The starting design was a 121-residue nanobody set against the N-acetyltransferase domain of chloroplastic GCN5-related N-acetyltransferase 2 from Arabidopsis thaliana. Every structure and binding outcome described here was computed rather than measured.

Target sequence: IIFSSGGEIDVYDLQGLCDKVGWPRRPLVKLAAALKNSYMVATLHSVMKSSSDSDSSEGGDGEKQQEKKLIGMARATSDHAFNATIWDVLVDPEYQGQGLGKALVEKLVRALLQRDIGNISLFADSQVVDFYQNLGFEADPEGIKGMFWYPK

Starting nanobody: QVQLQESGGGLVQPGGSLRLSCAASGRTFGIGAYSWFRQAPGKEREFVAVANVYTGKTFYADSVQGRFTVSRDDAKNTVYLQMNSLKPEDTAVYYCAIRRYSGWAIPGDYWGQGTQVTVSA

Backbone model:
């Protein structure tokens, strides 16, 4: 498993991961825009090597490179000065239970703190509030509320 | 609040079949995935299968590919796992899970209580 930050993401790979975690297909142009406008993007890849290639290969330029499969992602948007918000934390369900979601978020928080971003937030489904509390997030600090606009 | 109830587990001989069901109730709008996980005694919970409600795509762990099939009845908010050609290594507690998509929140899984599947000669 390879952790990476600031790397490029193929939006088709991201859409494939989103399919597997149960997200709707969002327009590729919007996914690309979201990635482009994110201050930081952290990714996880699994690495596959085929031992059969070494057995039967002719040694030509046709040897396969290490294959990478996108298995996790998280991103942060920011004003580059005061505030950042973490979005789209997802991990391939085949890789759950290994602390990878924790690692992605910790990597983003560390990188944001290193860039002197002091206000780091996220929105969490009720089912994962305890998970993020254990990472140092506080729900509704000082009575501050998230407010969400909906069309009427 | 979403409540999940698995059923259909039991004792079966190797080579046999079982069909598990998982019914979701309560706040069931926005469900984007139904998934199955399993946990054998002394082992970590492992992924079995997932069905994406939005795209209709399904994904399976390599260990069950070709033997297990996930399907859904959206009108009943129910997901099924058809398990064929069962092996002793399929013995585990099988858990149903759902994930809701809102666009706002980082999602988490809502888990059922589990149903025991035992495959033994």
């Amino acid at each position: 498993i390879i952790f990476s930050s600031g790397g490029e993401i193929d939006v088709y790979d991201l859409q494939g991961l989103c399919d597997k975690v149960g997200w709707p297909r969002r327009p590729l142009v919007k996914l690309a825009a979201a990635l482009k406008n994110s201050y930081m993007v952290a990714t996880l890849h699994s690495v596959m090597k085929s031992s059969s290639d070494s057995d039967s290969s002719e040694g030509g330029d046709g040897e396969k490179q290490q294959e990478k499969k996108l298995i996790g992602m998280a991103r942060a948007t920011s004003d580059h000065a005061f505030n950042a918000t973490i979005w789209d934390v997802l991990v391939d369900p085949e890789y759950q239970g290994q602390g990878l979601g924790k690692a992605l978020v910790e990597k983003l928080v560390r990188a944001l703190l290193q860039r002197d971003i002091g206000n780091i937030s996220l929105f969490a489904d009720s089912q994962v509030v305890d998970f993020y509390q254990n990472l140092g997030f506080e729900a509704d600090p000082e009575g501050i509320k998230g407010m969400f606009w909906y069309p009427k | 609040q979403v409540q999940l109830q698995e059923s259909g587990g039991g004792l079966v001989q190797p080579g046999g079949s079982l069909r598990l069901s998982c019914a979701a109730s309560g706040r069931t709008f926005g469900i984007g995935a139904y998934s199955w996980f399993r946990q054998a005694p002394g082992k970590e919970r492992e992924f079995v299968a997932v069905a994406n409600v939005y795209t209709g795509k399904t994904f399976y762990a390599d260990s069950v590919q070709g033997r297990f099939t996930v399907s859904r009845d959206d009108a009943k908010n129910t997901v099924y796992l058809q398990m064929n050609s069962l092996k002793p290594e399929d013995t585990a507690v099988y858990y149903c899970a759902i994930r809701r998509y809102s666009g706002w929140a980082i999602p988490g899984d809502y888990w059922g209580q589990g149903t025991q599947v035992t495959v033994s000669a």

Residues are numbered sequentially along each chain, not by an antibody scheme. The binder's CDR2 lay across target residues D19 to R25, where a helix runs into a loop. CDR3 placed I106 among the target's V89, L122 and Y132, with backbone hydrogen bonds to F123 and D125. From the framework, F37 and F47 rested on the target loop bearing P93, E94 and Q96. Each trial altered the baseline, meaning the best binder so far.

In trial 1, K57->S was predicted to stabilize the complex greatly and was carried into the baseline. The CDR2 lysine had formed a salt bridge with target D19 but lay near the positive charge of target R25. Serine hydrogen-bonded to D19, and the binder's N52 and T55 gained hydrogen bonds to it as well. The smaller side chain probably relieved repulsion and let polar groups gather around the carboxylate.

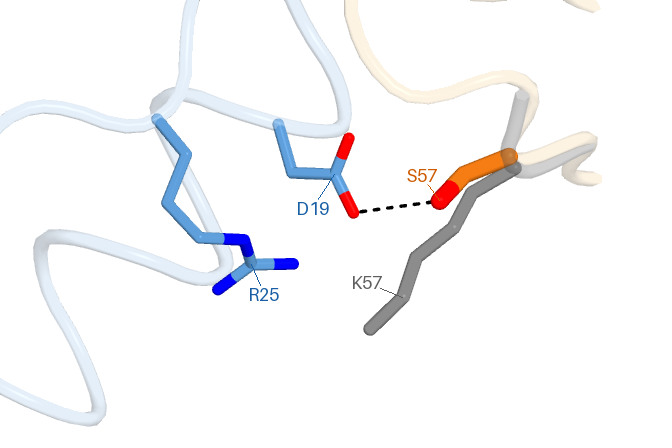
K57->S near target D19 and R25, with the old side chain gray, the new one orange and target residues blue. Only one of the repeated predictions is pictured each time, with dashes for its possible hydrogen bonds; only those that persist from model to model count as bonds in the text.

Trial 2, D109->S, left the modelled interaction about as strong as before, and the baseline stood. This CDR3 position gave up its hydrogen bond to target Q96 but kept its backbone bond to Q127, suggesting that the aspartate side chain added little.

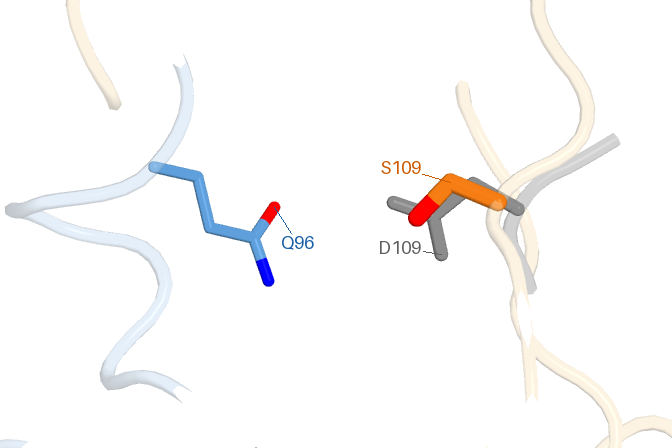
D109->S beside target Q96.

With V50->Q in trial 3, the design was far less likely to bind, by the model. The CDR2 valine had only grazed target K20, yet the variant could not be placed reliably on the target, so no contacts explained the loss.

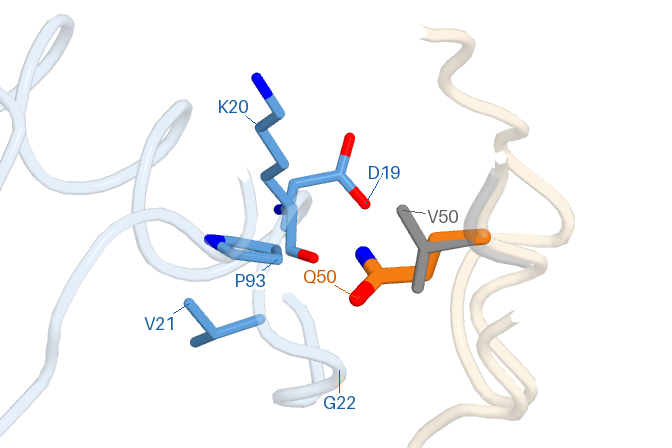
V50->Q laid onto the earlier design's pose, with target D19 to G22 and P93.

Trial 4 combined F29->S/W104->R/I106->L/D109->Y, was predicted to bind more tightly, and became the baseline. In CDR3, R104 kept the tryptophan's contact with target F148 and added packing and a hydrogen bond with Y150. L106 preserved the isoleucine's interactions and also reached target W87, while Y109 lay against target Q96 instead of hydrogen-bonding to it. Position 29 in CDR1 made no lasting contact either way. Broader packing may have supplied the gain, but no single replacement could be credited.

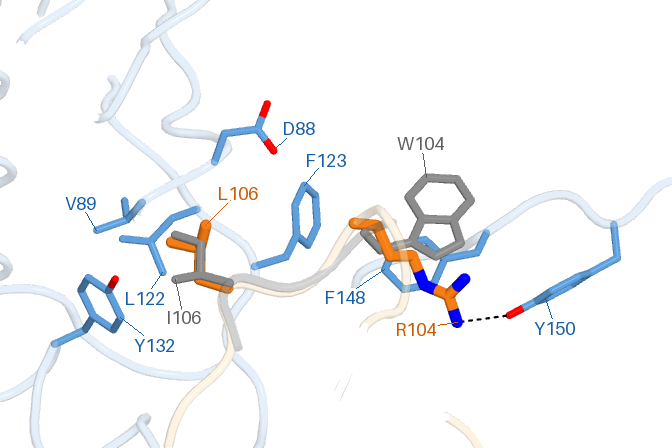
I106->L and W104->R with target V89, L122, Y132, F148 and Y150.

In trial 5, F59->N/R99->L/Y101->W/L106->Y made the modelled interaction much weaker. Y106 lost the backbone bonds to target F123 and D125, along with packing against W87 and L122, and N59 lacked the phenylalanine's contact with target D19. W101 still met target W23 and P24, and L99 settled against V21 and G22. The losses at binder positions 59 and 106 were plausible causes, though this trial could not separate them.

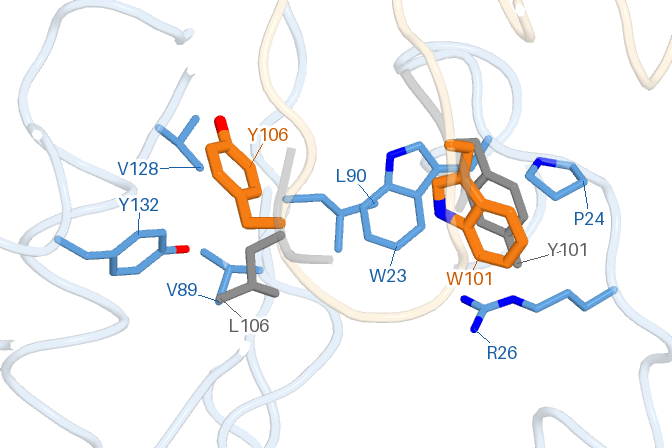
L106->Y and Y101->W with target W23, P24, V89, L90, V128 and Y132.

A105->Y, in trial 6, was expected neither to help nor to hurt, and was not kept. The ring extended this CDR3 position's contact from target D125 to F123 and A124, while binder Y110 lost a hydrogen bond to target S126. Covering more surface here apparently brought no net benefit.

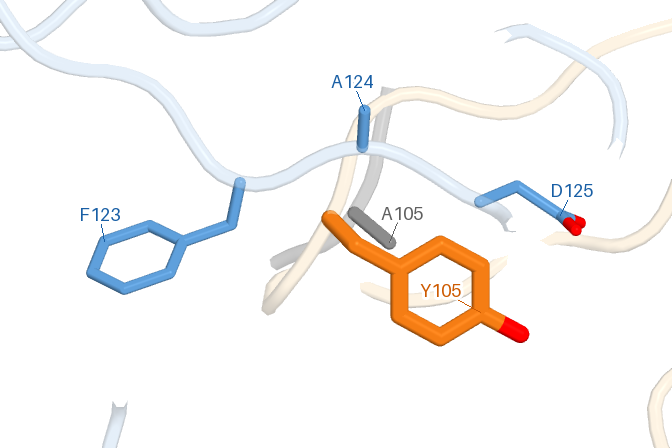
A105->Y beside target F123, A124 and D125.

Trial 7 tested F59->L, which was predicted to destabilize the complex severely. The CDR2 phenylalanine had spanned D19 and K20 on the target helix, whereas leucine reached only K20. Binder Y110 also lost contacts with target D125 and S126. Hydrophobicity alone seemed insufficient, and because asparagine had likewise missed D19, the broad, flat ring probably mattered.

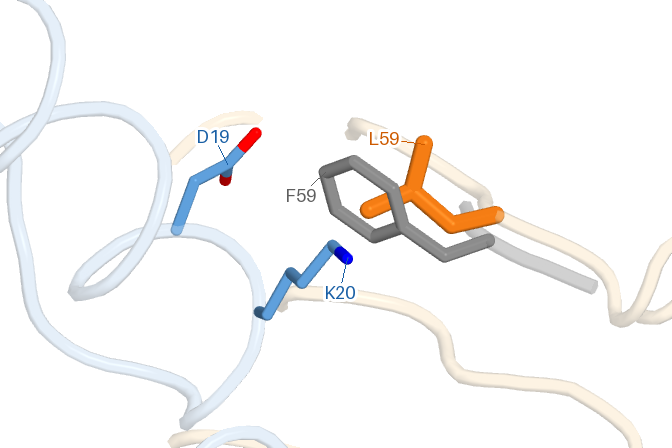
F59->L beside target D19 and K20.

After T55->G in trial 8, the nanobody was predicted to bind far more weakly. Threonine had packed against target D19 and hydrogen-bonded to it, but glycine held no stable contact. Nearby, binder N52 lost its bonds to the D19 side chain and the W23 backbone. Removing the hydroxyl and making CDR2 more flexible may have loosened the whole polar network.

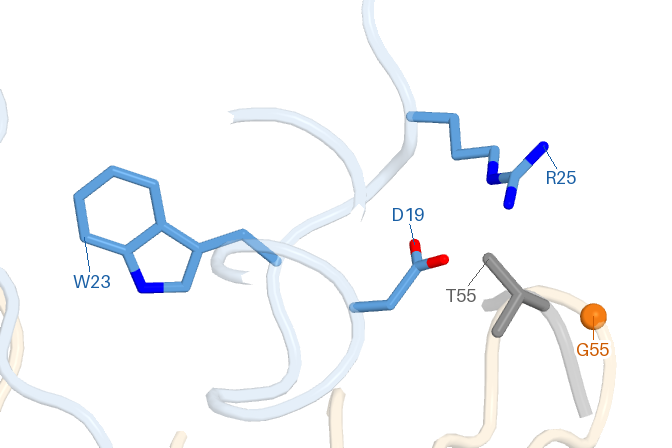
T55->G with target D19, W23 and R25.

Trial 9, Y54->F/R99->K/L106->I/Y109->F, left predicted binding essentially unchanged, so the baseline remained. F54 still lay against target W23 and P24, and F109 against Q96, suggesting that neither tyrosine hydroxyl was essential. K99, like the arginine, made only glancing contact. I106 lost target W87 but retained the backbone bonds, so either leucine or isoleucine appeared to fit, although offsetting effects could not be excluded.

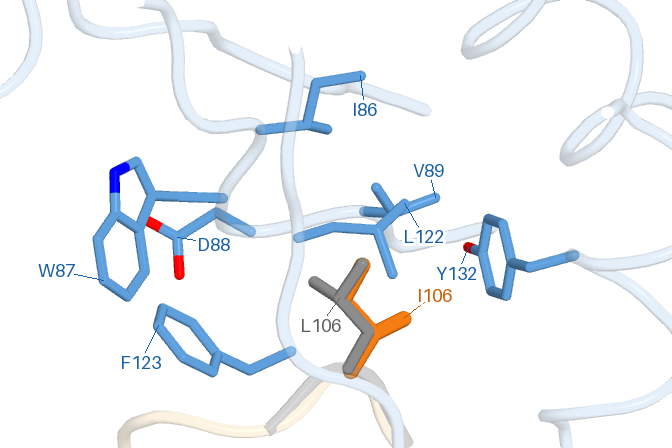
L106->I among target W87, V89, L122, F123 and Y132.

In trial 10, Y54->Q was expected to hurt substantially. Glutamine kept contact with target P24 and gained a hydrogen bond to the R25 backbone, but no longer touched W23. Binder N52 also lost its bond to the target D19 side chain and its packing on G22. Given the tolerance of phenylalanine, this CDR2 position seemed to need an aromatic face against the target's tryptophan and proline.

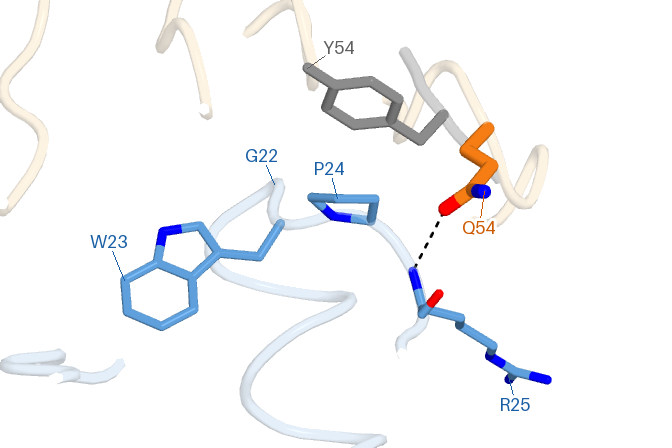
Y54->Q beside target G22, W23, P24 and R25.

Trial 11 introduced Y54->N/Y101->S/R104->H/L106->A, and by the model the variant was much less likely to bind. No dependable pose emerged, so its contacts were unknown. The replacements removed the rings that had covered target W23 and P24, shortened the side chain reaching Y150, and cut back the leucine beside V89 and L122. Together they probably stripped away too much packing.

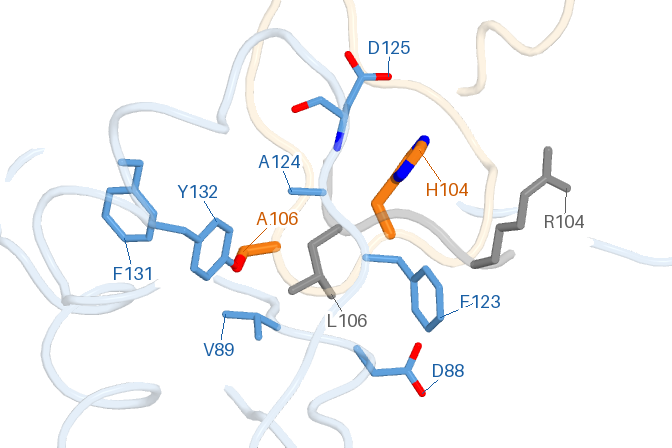
L106->A and R104->H with target V89, F123, D125 and Y132.

Trial 12 made L106->Y alone, and the modelled interaction became far weaker. As in trial 5, tyrosine touched target V89, V128 and Y132 but lost W87, L122 and the backbone bonds to F123 and D125. The ring was probably too bulky to sit as leucine had, displacing the CDR3 backbone from its partners.

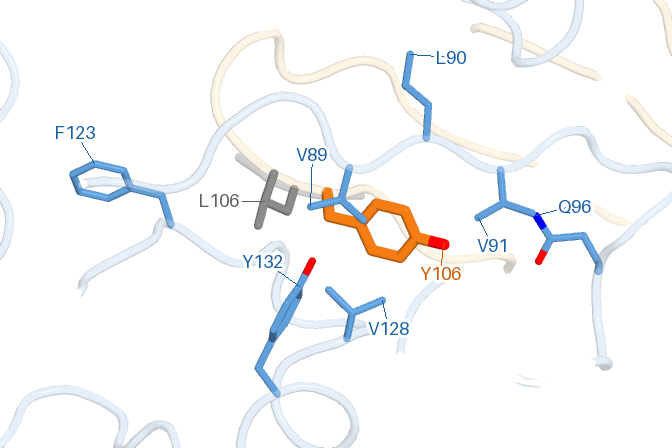
L106->Y among target V89, F123, V128 and Y132.

L106->T, in trial 13, was predicted to destabilize the complex, though less than tyrosine had. Threonine preserved the backbone bonds and the contacts with target V89 and Y132, but fell short of W87 and L122. A small polar residue apparently kept the loop in register while underfilling the hydrophobic pocket.

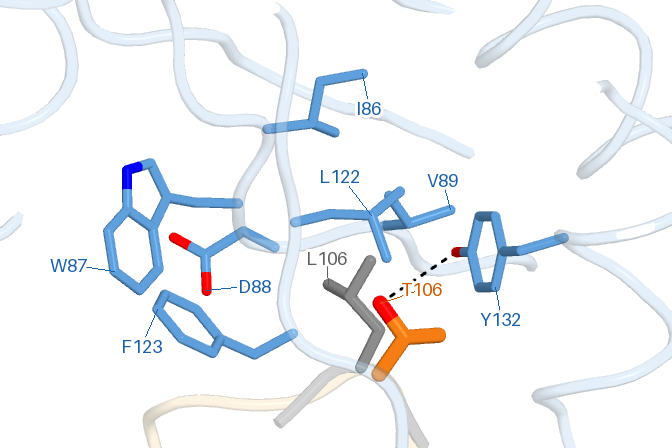
L106->T among target W87, V89, L122, F123 and Y132.

With Y110->E in trial 14, the design was about as likely to bind as the baseline, by the model, and did not displace it. Glutamate kept this CDR3 position's contact with target Q127, lost the hydrogen bonds to D125 and S126, and brought a negative charge near D125. Binder Y109 also lost its backbone bond to Q127. The contacts did not explain why this cost so little.

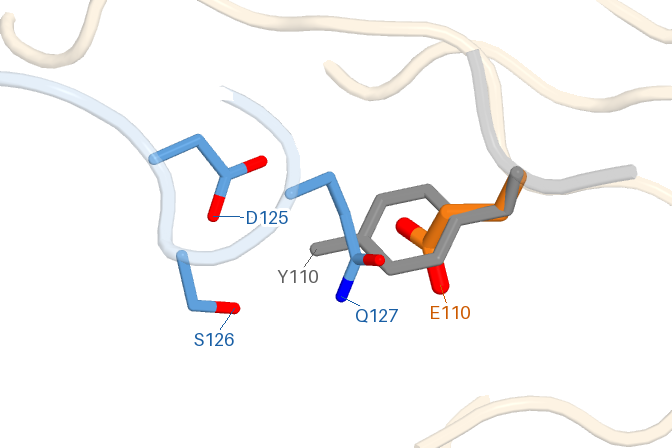
Y110->E beside target D125, S126 and Q127.

The trial 15 variant, S57->L/R100->K/Y101->H/Y110->Q, was predicted to bind more weakly. L57 touched target D19 without hydrogen-bonding, and binder N52 and T55 lost their bonds to that carboxylate. H101 stayed against target W23 and P24, K100 only brushed D125 as the arginine had, and Q110 retained just Q127. Undoing the network gained in trial 1 was a likely cause, but it was not isolated.

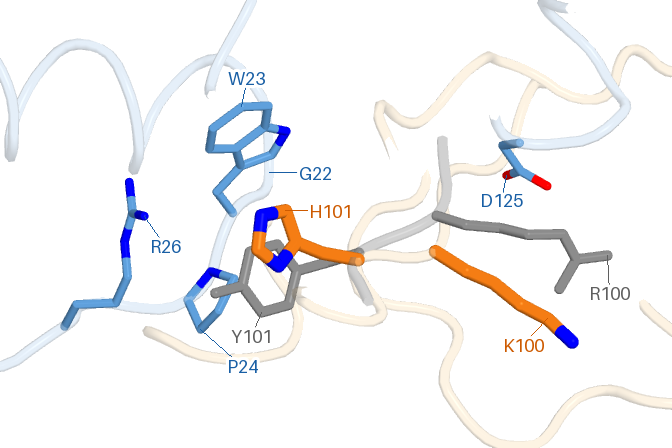
Y101->H and R100->K with target W23, P24 and D125.

In trial 16, P107->T made the modelled interaction stronger and entered the baseline. The CDR3 proline had rested on target W23, whereas threonine lay against D125. Binder R99 gained a hydrogen bond to the target V89 backbone and binder A105 met F123, although Y110 let go of target D125 and S126. Releasing proline's backbone constraint may have allowed the loop to settle more favorably.

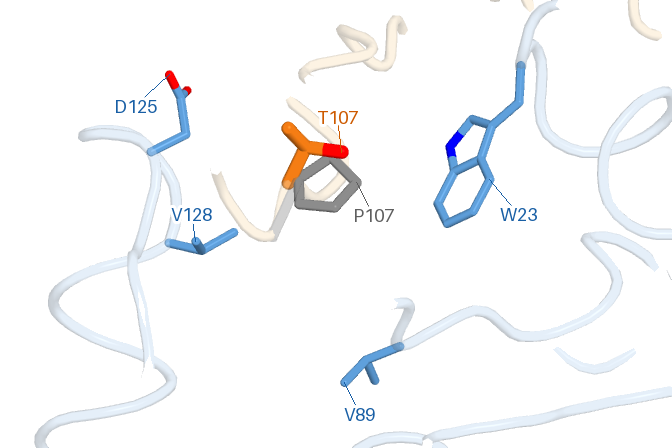
P107->T with target W23, V89, D125 and V128.

The design from trial 16 was the best overall, carrying F29->S/K57->S/W104->R/I106->L/P107->T/D109->Y. It was predicted to bind far more tightly than the starting nanobody. Its confidently modelled interface also included salt bridges from binder R27 and R100 to target D125.

Final nanobody: QVQLQESGGGLVQPGGSLRLSCAASGRTSGIGAYSWFRQAPGKEREFVAVANVYTGSTFYADSVQGRFTVSRDDAKNTVYLQMNSLKPEDTAVYYCAIRRYSGRALTGYYWGQGTQVTVSA

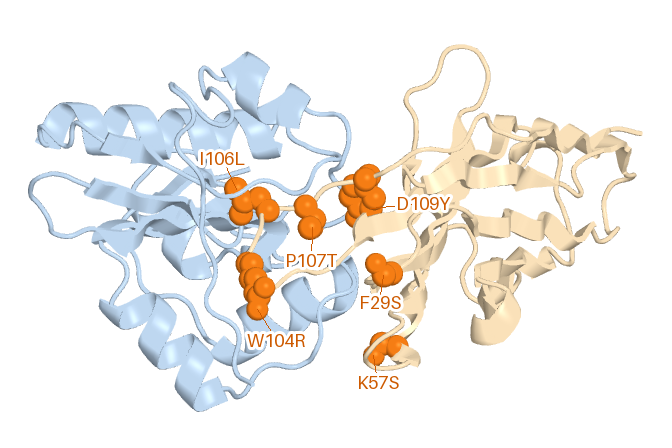
The whole final complex, with the target pale blue, the binder pale orange and side chains that differ from the start as orange spheres.

Overall, the predictions favored a binder anchored through both CDR2 and CDR3. In CDR2, they favored compact hydrogen-bond donors (N52, T55 and S57) around target D19, flanked by aromatic rings at position 54, against W23 and P24, and at position 59, across D19 and K20. In CDR3, they favored leucine or isoleucine at 106, filling the pocket at target V89, L122 and Y132 while preserving the backbone bonds to F123 and D125. Threonine was preferred to proline at 107, whereas arginine at 104 had support only as part of a group. Binder positions 105, 109 and 110 tolerated the single replacements tried. The choices to avoid, by the model, were lysine and possibly leucine at 57, glycine at 55, glutamine at 50, loss of the ring at 54 or 59, and either a bulky aromatic or a small polar side chain at 106.